# A nanobody at the helix and strand surface of a SnoaL-like protein

The target, a SnoaL-like domain-containing protein from Pseudomonadota: MTPQEMIQFVDDLYTATGAGDWDKAASMLTDDFAVHEADSLPMAGTYRGKNALQELFVKVMGMCDVASLDRIETTAGKDHAVTLLSFRFADPDLAPAELCEVFKFRDGKCCEIKPYYFDPSVFHAATRAKAAASAA

The starting binder, a nanobody (VHH): QGQLVESGGGLVQPGGSLRLSCADAGSGFGYAMMAWYRQAPGKERELVARIYGGGLIDYADFVKGRFTISRDNAKSTLYLQMNSLKPEDTAMYYCARFGADGNRQGFYWGQGTRVTVSA

Predicted complex (target, then binder):
Amino acid sequence: MTPQEMIQFVDDLYTATGAGDWDKAASMLTDDFAVHEADSLPMAGTYRGKNALQELFVKVMGMCDVASLDRIETTAGKDHAVTLLSFRFADPDLAPAELCEVFKFRDGKCCEIKPYYFDPSVFHAATRAKAAASAA
Amino acid sequence: QGQLVESGGGLVQPGGSLRLSCADAGSGFGYAMMAWYRQAPGKERELVARIYGGGLIDYADFVKGRFTISRDNAKSTLYLQMNSLKPEDTAMYYCARFGADGNRQGFYWGQGTRVTVSA
């Protein structure tokens, strides 16, 4: 894939997942696809297979109150693309979680996503805020 | 993004029932994550129920089996069946859809429908 094809692919994948079109998203992933969330995060772990992105989406929506995910820019090189993102929470007192996601490609599909958070503690603060709000 | 239009709110006695509806003119209704939220005066907006594109459903703990979220893809309509209503359920009820708009993914909201539960 050319860098421009990778950028378009990444835009299409975010559009599918953002709309909840999980069948489209799954068709863009390899059978052995994995997304790796760092051990420093509340959703730490490896999510595997064509349903991995849906599983992760459900987990994240359950553990914190998301307001938005804003894409800032995607860049691409030989076999990887990187998207800069801002993850905002419903509580206005919480700082945004700044991150980038690194996409690896194989055979015209995405085979790996690895998110890198600048400050994982912001995501932990968001999970605590939701837990406190839900306590009766 | 389509427009979300809620209906079905009103005044009801404790123990009564209401069915809220949310019509969505947007495309991709059947696979979008949609939700009902509520906001009582002076309180923060809180989740009531959420339905995912794959059919998974989450309910807030306070629902305790009293409310049922569902959707009719042929009519592009989300429902909330509310039974055994309590005065604590008095709030403005909002339909929400999680969607993509350019580079932003987030919730967009209807105008709300008011539910009042009083003797």

Residues are numbered sequentially along each chain, not by an antibody scheme. All structures and effects on binding described here were predicted by computation, and none was measured.

The site combined helices with an exposed strand. The binder's M33, Y52, L56 and F98 gathered around a hydrophobic helical patch of target F57, V58 and M61, while binder Y31 lay over target A19, G20 and D21. The binder's CDR3 loop ran along the target strand from A67 to R71, pairing with its backbone. Each round mutated the template, meaning the best design so far.

## CDR3 and the target strand

Round 1 combined G54T with G106M and was predicted to be harmful. In CDR2, G54 had grazed target Q54, and threonine found no lasting partner. In CDR3, G106 had skimmed target A67 and S68, and methionine settled against S68. The binder shifted, gaining a salt bridge from its E44 to target K59 but losing contacts made by its Y31 and M33. Either added side chain could have caused the move.

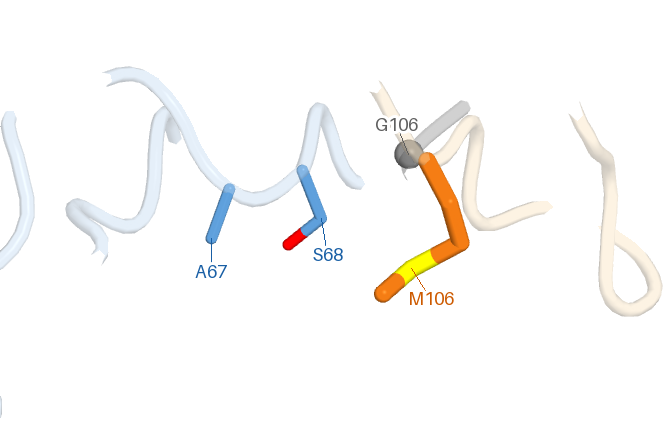
G106M beside target A67 and S68, with the old side chain gray, the new one orange and target residues blue. Dashes in these pictures mark polar contacts in a single prediction; a bond that most other predictions lack is treated as absent in the text.

Y52F and Q105W, in round 2, were predicted to be harmless but brought no gain, so the template stayed. F52 kept tyrosine's contacts with target F57 and V58 and added M61. W105 preserved glutamine's packing and its backbone hydrogen bond with target L69, while also reaching target T17 and F57. A wider contact surface did not by itself make a better design.

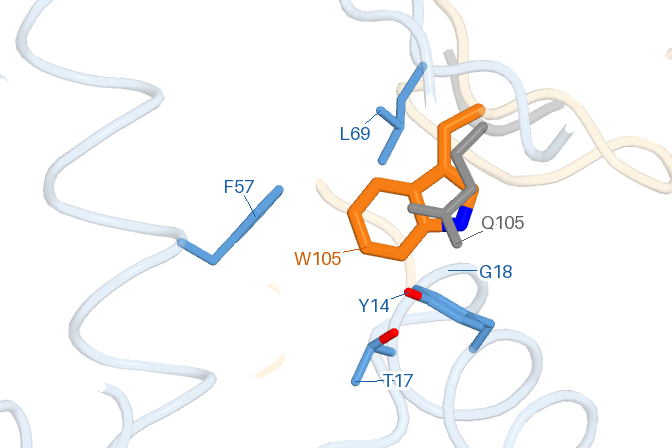
Q105W among target Y14, T17, G18, F57 and L69.

Round 3 introduced N103D and R104K, a pair predicted to be very harmful. Binder N103 had paired backbones with target R71, and binder R104 had rested on target S68 and D70. The variant could not be placed reliably on the target. Both new charges looked complementary to their neighbors, which suggests that side-chain shape mattered in at least one of these positions.

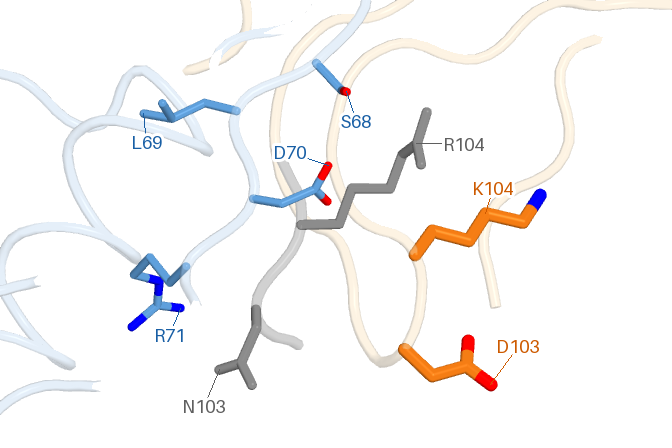
N103D and R104K overlaid on the template's pose, beside target S68, L69, D70 and R71.

For F107V alone, round 4 predicted a severely harmful effect. Binder F107 had only brushed target V66 and A67, yet with valine no dependable binding pose emerged. Such light contact does not explain the loss; the large ring may instead have supported the conformation of CDR3.

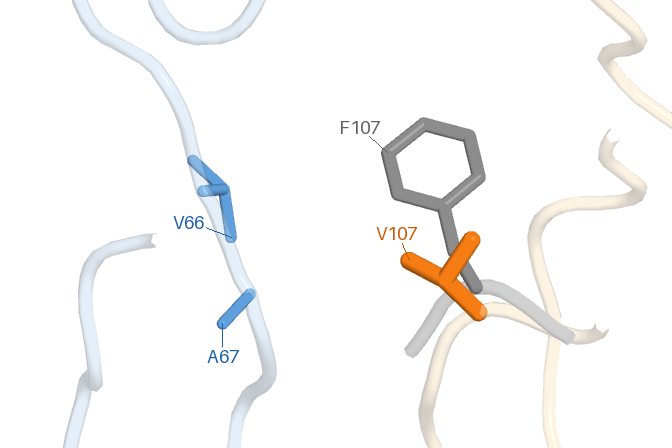
F107V overlaid on the template's pose, near target V66 and A67.

## The helical face and its borders

In round 5, R50Y with F107L was predicted to be strongly harmful. Binder R50 had hydrogen-bonded to the backbone of target M61, despite lying near the positive target K130. Tyrosine removed that like-charge pairing along with arginine's donor group, while leucine replaced the ring near target V66 and A67. The binder's placement became uncertain, and the two effects could not be separated.

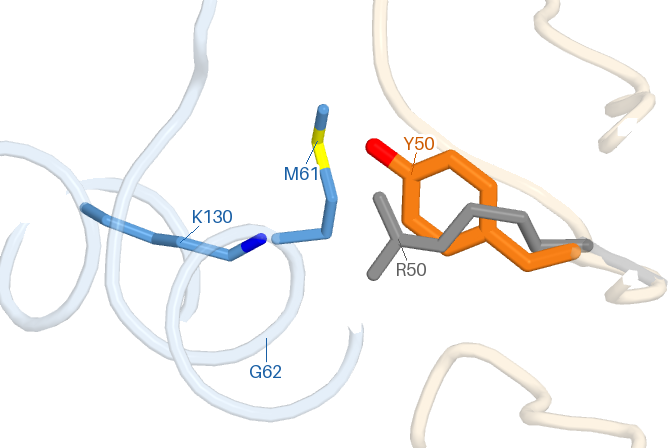
R50Y superimposed on the template's pose, with target M61, G62 and K130.

Y31F and R104N followed in round 6 and were predicted to be very harmful. The first removed a hydroxyl from the ring covering target A19, G20 and D21. The second removed a long, positive side chain from beside target S68 and the acidic D70. No convincing complex formed, possibly because one or both sites needed the original polar group.

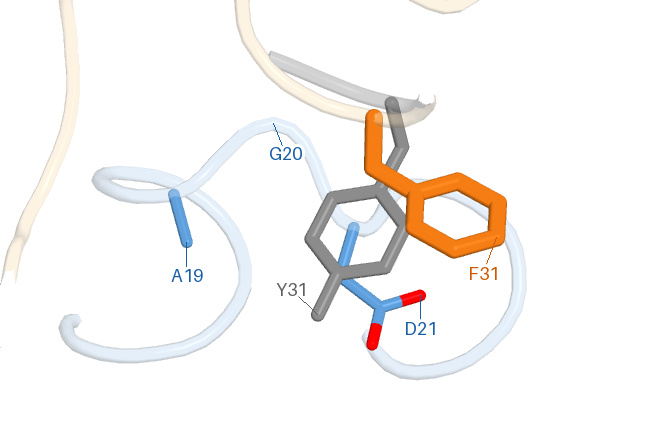
Y31F superimposed on the template's pose, with target A19, G20 and D21.

Round 7 tested G106Y by itself, and the prediction was harmful. Where glycine had scarcely met the strand, tyrosine leaned on target S68. The binder moved, bringing its F107 against target F57 and S68, while its M33 and R50 lost their respective packing and hydrogen bond with target M61. As with methionine earlier, a bulky, largely nonpolar residue here seemed to gain local contact at the expense of the helical face.

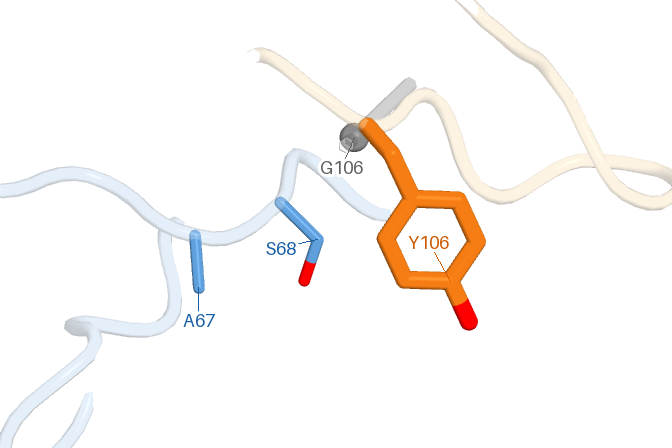
G106Y next to target A67 and S68.

The pairing of M33I and G54Y in round 8 was predicted to be highly harmful. Binder M33 had lain against target F57 and M61, and binder G54 had just reached target Q54. Afterward the binder had no well-defined position. A branched isoleucine might have fitted the patch less well than flexible methionine, or tyrosine might have crowded CDR2.

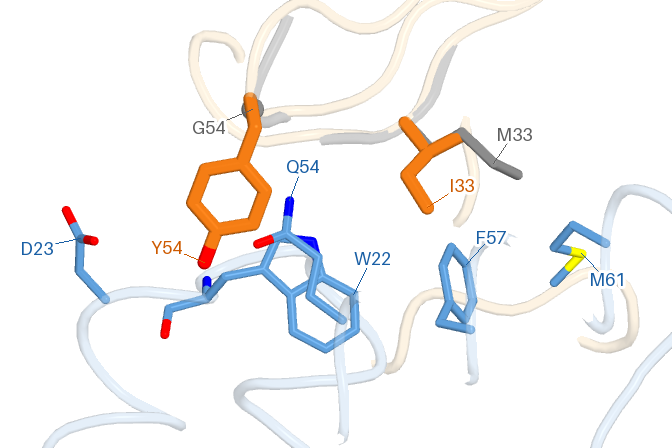
M33I and G54Y laid onto the template's pose, with target W22, D23, Q54, F57 and M61.

## CDR3 between helix and strand

Round 9 joined G102Y to Q105W, with a very harmful predicted result. The backbones of binder G102 and Q105 had hydrogen-bonded to target R71 and L69, respectively, but the variant gave no trustworthy pose. Since Q105W had been tolerated alongside Y52F, suspicion fell on G102Y, which may have restricted a turn that needed glycine.

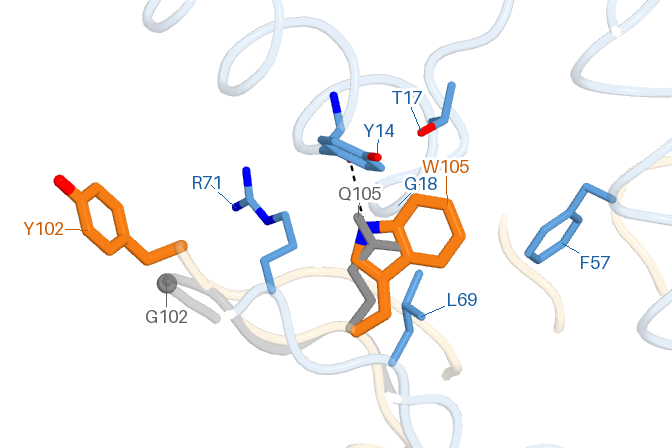
G102Y and Q105W with target Y14, T17, G18, F57, L69 and R71.

A100I and G106Y were predicted to be severely harmful in round 10. Binder A100 had sat against target G18, and G106 lightly against the strand; the new contacts could not be assigned with confidence. G106Y alone had done less damage, so isoleucine, which branches close to the backbone, probably added a problem of its own.

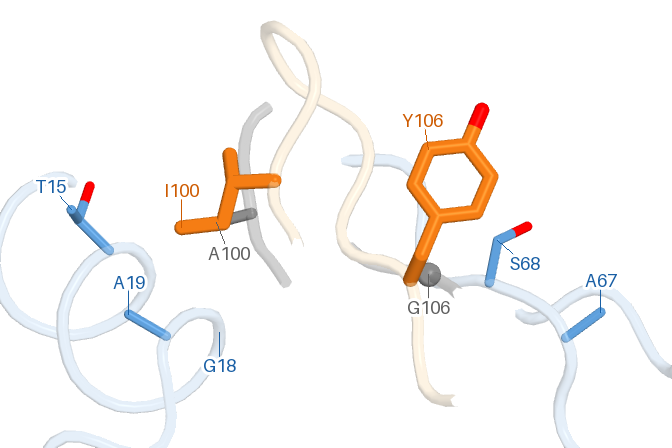
A100I and G106Y with target T15, G18, A19, A67 and S68.

Round 11 brought F98N and G99S, also predicted to be very harmful. Binder F98 had covered target F57 and M61, while binder G99 had made glancing contact with target G18. The variant found no reliable placement. A small polar asparagine would be a poor partner for that hydrophobic patch, although serine could also have disturbed the loop.

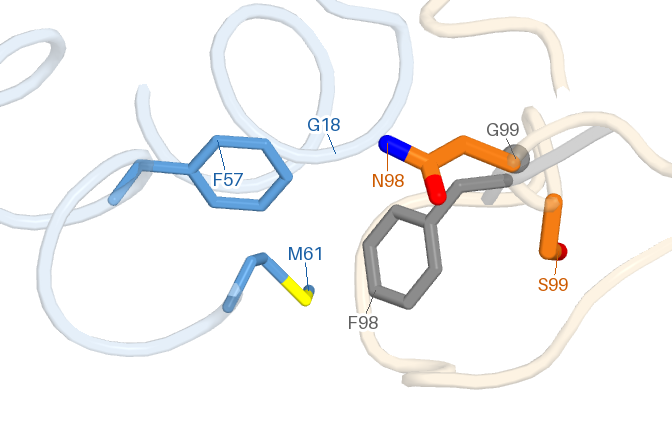
F98N and G99S laid onto the template's pose, near target G18, F57 and M61.

In round 12, the single mutation A100Q was predicted to be helpful, and it entered the template. Alanine had touched target G18, whereas glutamine extended to target T15 on the same helix. Its slim stem and polar tip plausibly let it reach the threonine without crowding the loop as isoleucine might have.

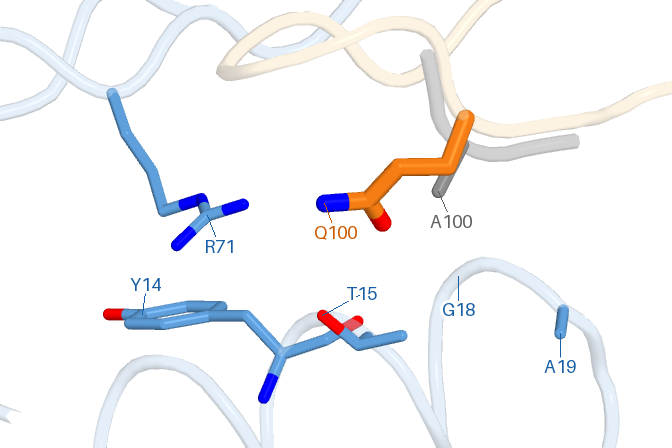
A100Q among target Y14, T15, G18, A19 and R71.

## CDR1, CDR2 and the hydrophobic patch

Against this new template, round 13's Y31F and G99P were predicted to be strongly harmful. Binder Y31 had rested on target G20 and D21, with G99 just touching target G18, and the variant's pose was unresolved. Proline may have distorted CDR3. Both variants containing Y31F had fared badly, but neither isolated the role of the hydroxyl.

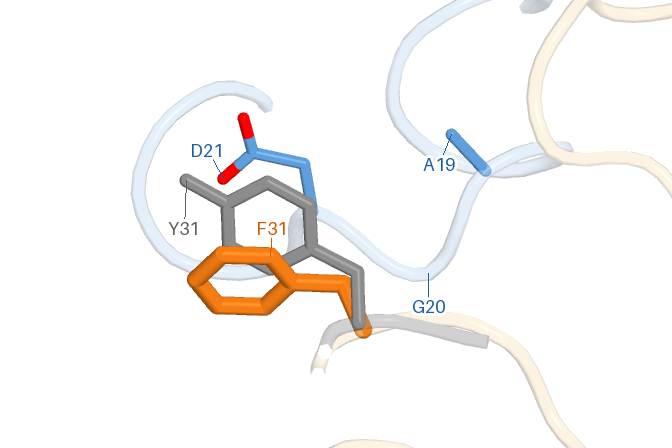
Y31F overlaid on the template's pose, beside target A19, G20 and D21.

Round 14 made only Y52K, and the predicted effect was very harmful. The tyrosine had spanned target F57, V58 and M61, and with lysine no credible complex remained. Replacing an aromatic ring with a charge against these nonpolar residues was the likely cost.

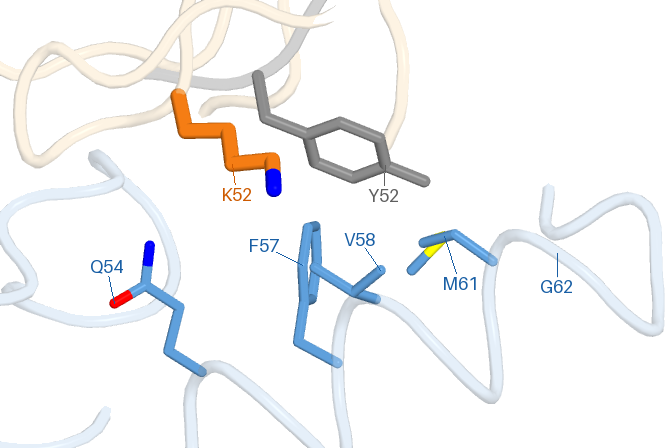
Y52K with target Q54, F57, V58, M61 and G62.

F29L together with Y52F was predicted to be helpful in round 15, and both were carried forward. Binder position 29 had no persistent target contact before or after, and F52 retained the contacts with target F57, V58 and M61. Hydrogen bonds appeared elsewhere: from the backbones of binder A32 and G53 to target A19 and Q54, respectively, and from binder Q100 to target T15. The loops may have seated better, though neither mutation could be credited alone.

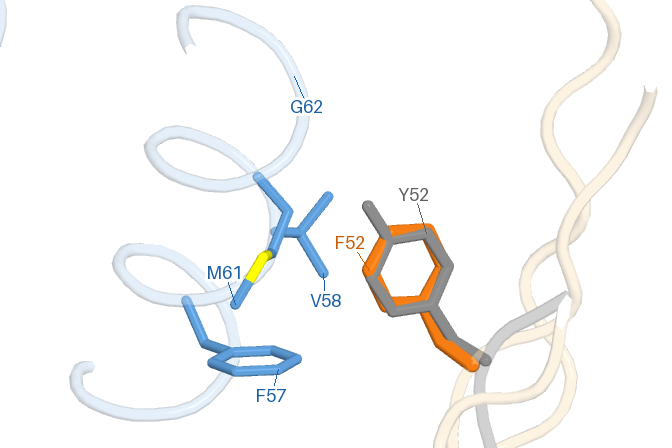
Y52F against target F57, V58, M61 and G62.

## The center and rim of the site

Round 16 paired F98W with G106Q; they were predicted to be helpful, and both joined the template. F98 had contacted target F57, M61 and V66, whereas the larger tryptophan bridged from M61 to A67 and S68 on the strand. Q106 lay against target S68, which glycine had only skimmed. Backbone hydrogen bonds from binder G102 to target R71 and binder F107 to target A67 were lost. Polar glutamine may have suited the serine better than methionine or tyrosine had, or W98 may have compensated for it.

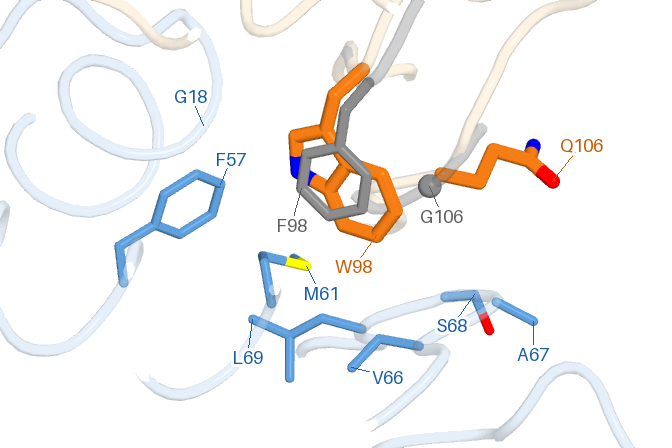
F98W and G106Q among target G18, F57, M61, V66, A67, S68 and L69.

The prediction for G53D with F107L, in round 17, was harmful. D53 met target W22 but gave up glycine's backbone hydrogen bond to target Q54, and L107 kept only a faint contact with target A67. Although binder R50 gained a salt bridge to target D65, binder Y31 and A32 lost their hold on target A19, G20 and D21. That loosening of CDR1 may have outweighed the gains.

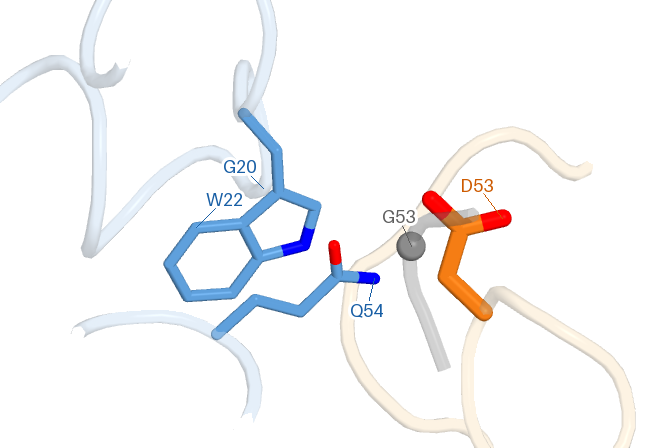
G53D near target G20, W22 and Q54.

In round 18, M33H and Q100R were predicted to be highly harmful. Histidine kept methionine's contact with target F57 but lost M61. Arginine, like glutamine, hydrogen-bonded to target T15, and it added a salt bridge to target D11 while approaching the positive target R71. Poorer hydrophobic coverage, charge repulsion or both could have cost more than the salt bridge returned.

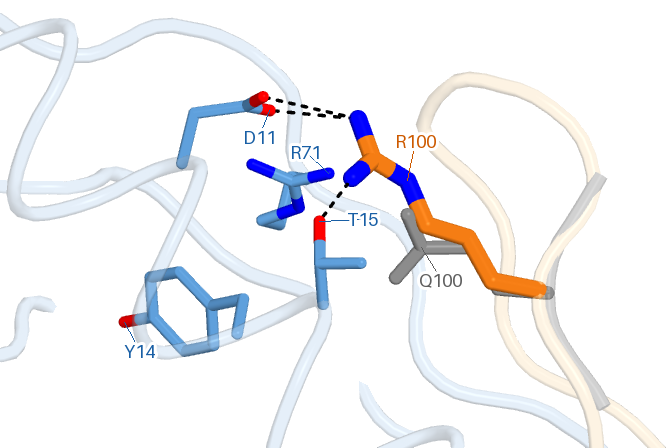
Q100R with target D11, Y14, T15 and R71.

## What this target wants from a binder

The best design came from round 16 and carried F29L, Y52F, F98W, A100Q and G106Q. It was predicted to be far better than the starting nanobody, with a confidently modelled interface.

Its sequence: QGQLVESGGGLVQPGGSLRLSCADAGSGLGYAMMAWYRQAPGKERELVARIFGGGLIDYADFVKGRFTISRDNAKSTLYLQMNSLKPEDTAMYYCARWGQDGNRQQFYWGQGTRVTVSA

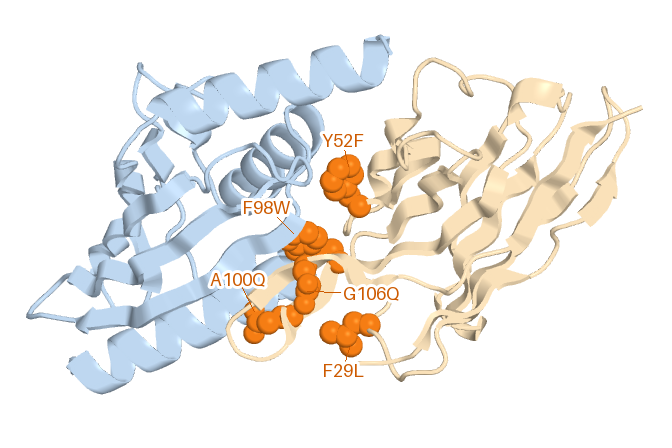
The final complex, with the target pale blue, the binder pale orange and side chains that differ from the start as orange spheres.

The predictions favored nonpolar cover for target F57, V58 and M61: methionine at binder position 33, leucine at 56, and aromatic rings at 52 and 98. Around that core they favored polar partners, with binder R50 bonding to the backbone of target M61 and a neutral glutamine at 100 reaching target T15. A100Q was the only gain isolated by a single mutation; the others came in pairs.

Along the strand, the favored design paired the backbones of binder N103 and Q105 with target R71 and L69, formed a salt bridge from binder R104 to target D70, and set binder Q106 against target S68. It also kept binder Y31 and A32 on target A19 through D21.

The predictions argued most directly against lysine at binder position 52, tyrosine at 106 and valine in place of F107. With less certainty, because those mutations had partners, they favored keeping the binder's glycines at 53, 54, 99 and 102. A new contact or salt bridge was not enough when it came with a loss of the existing hold on the helical face.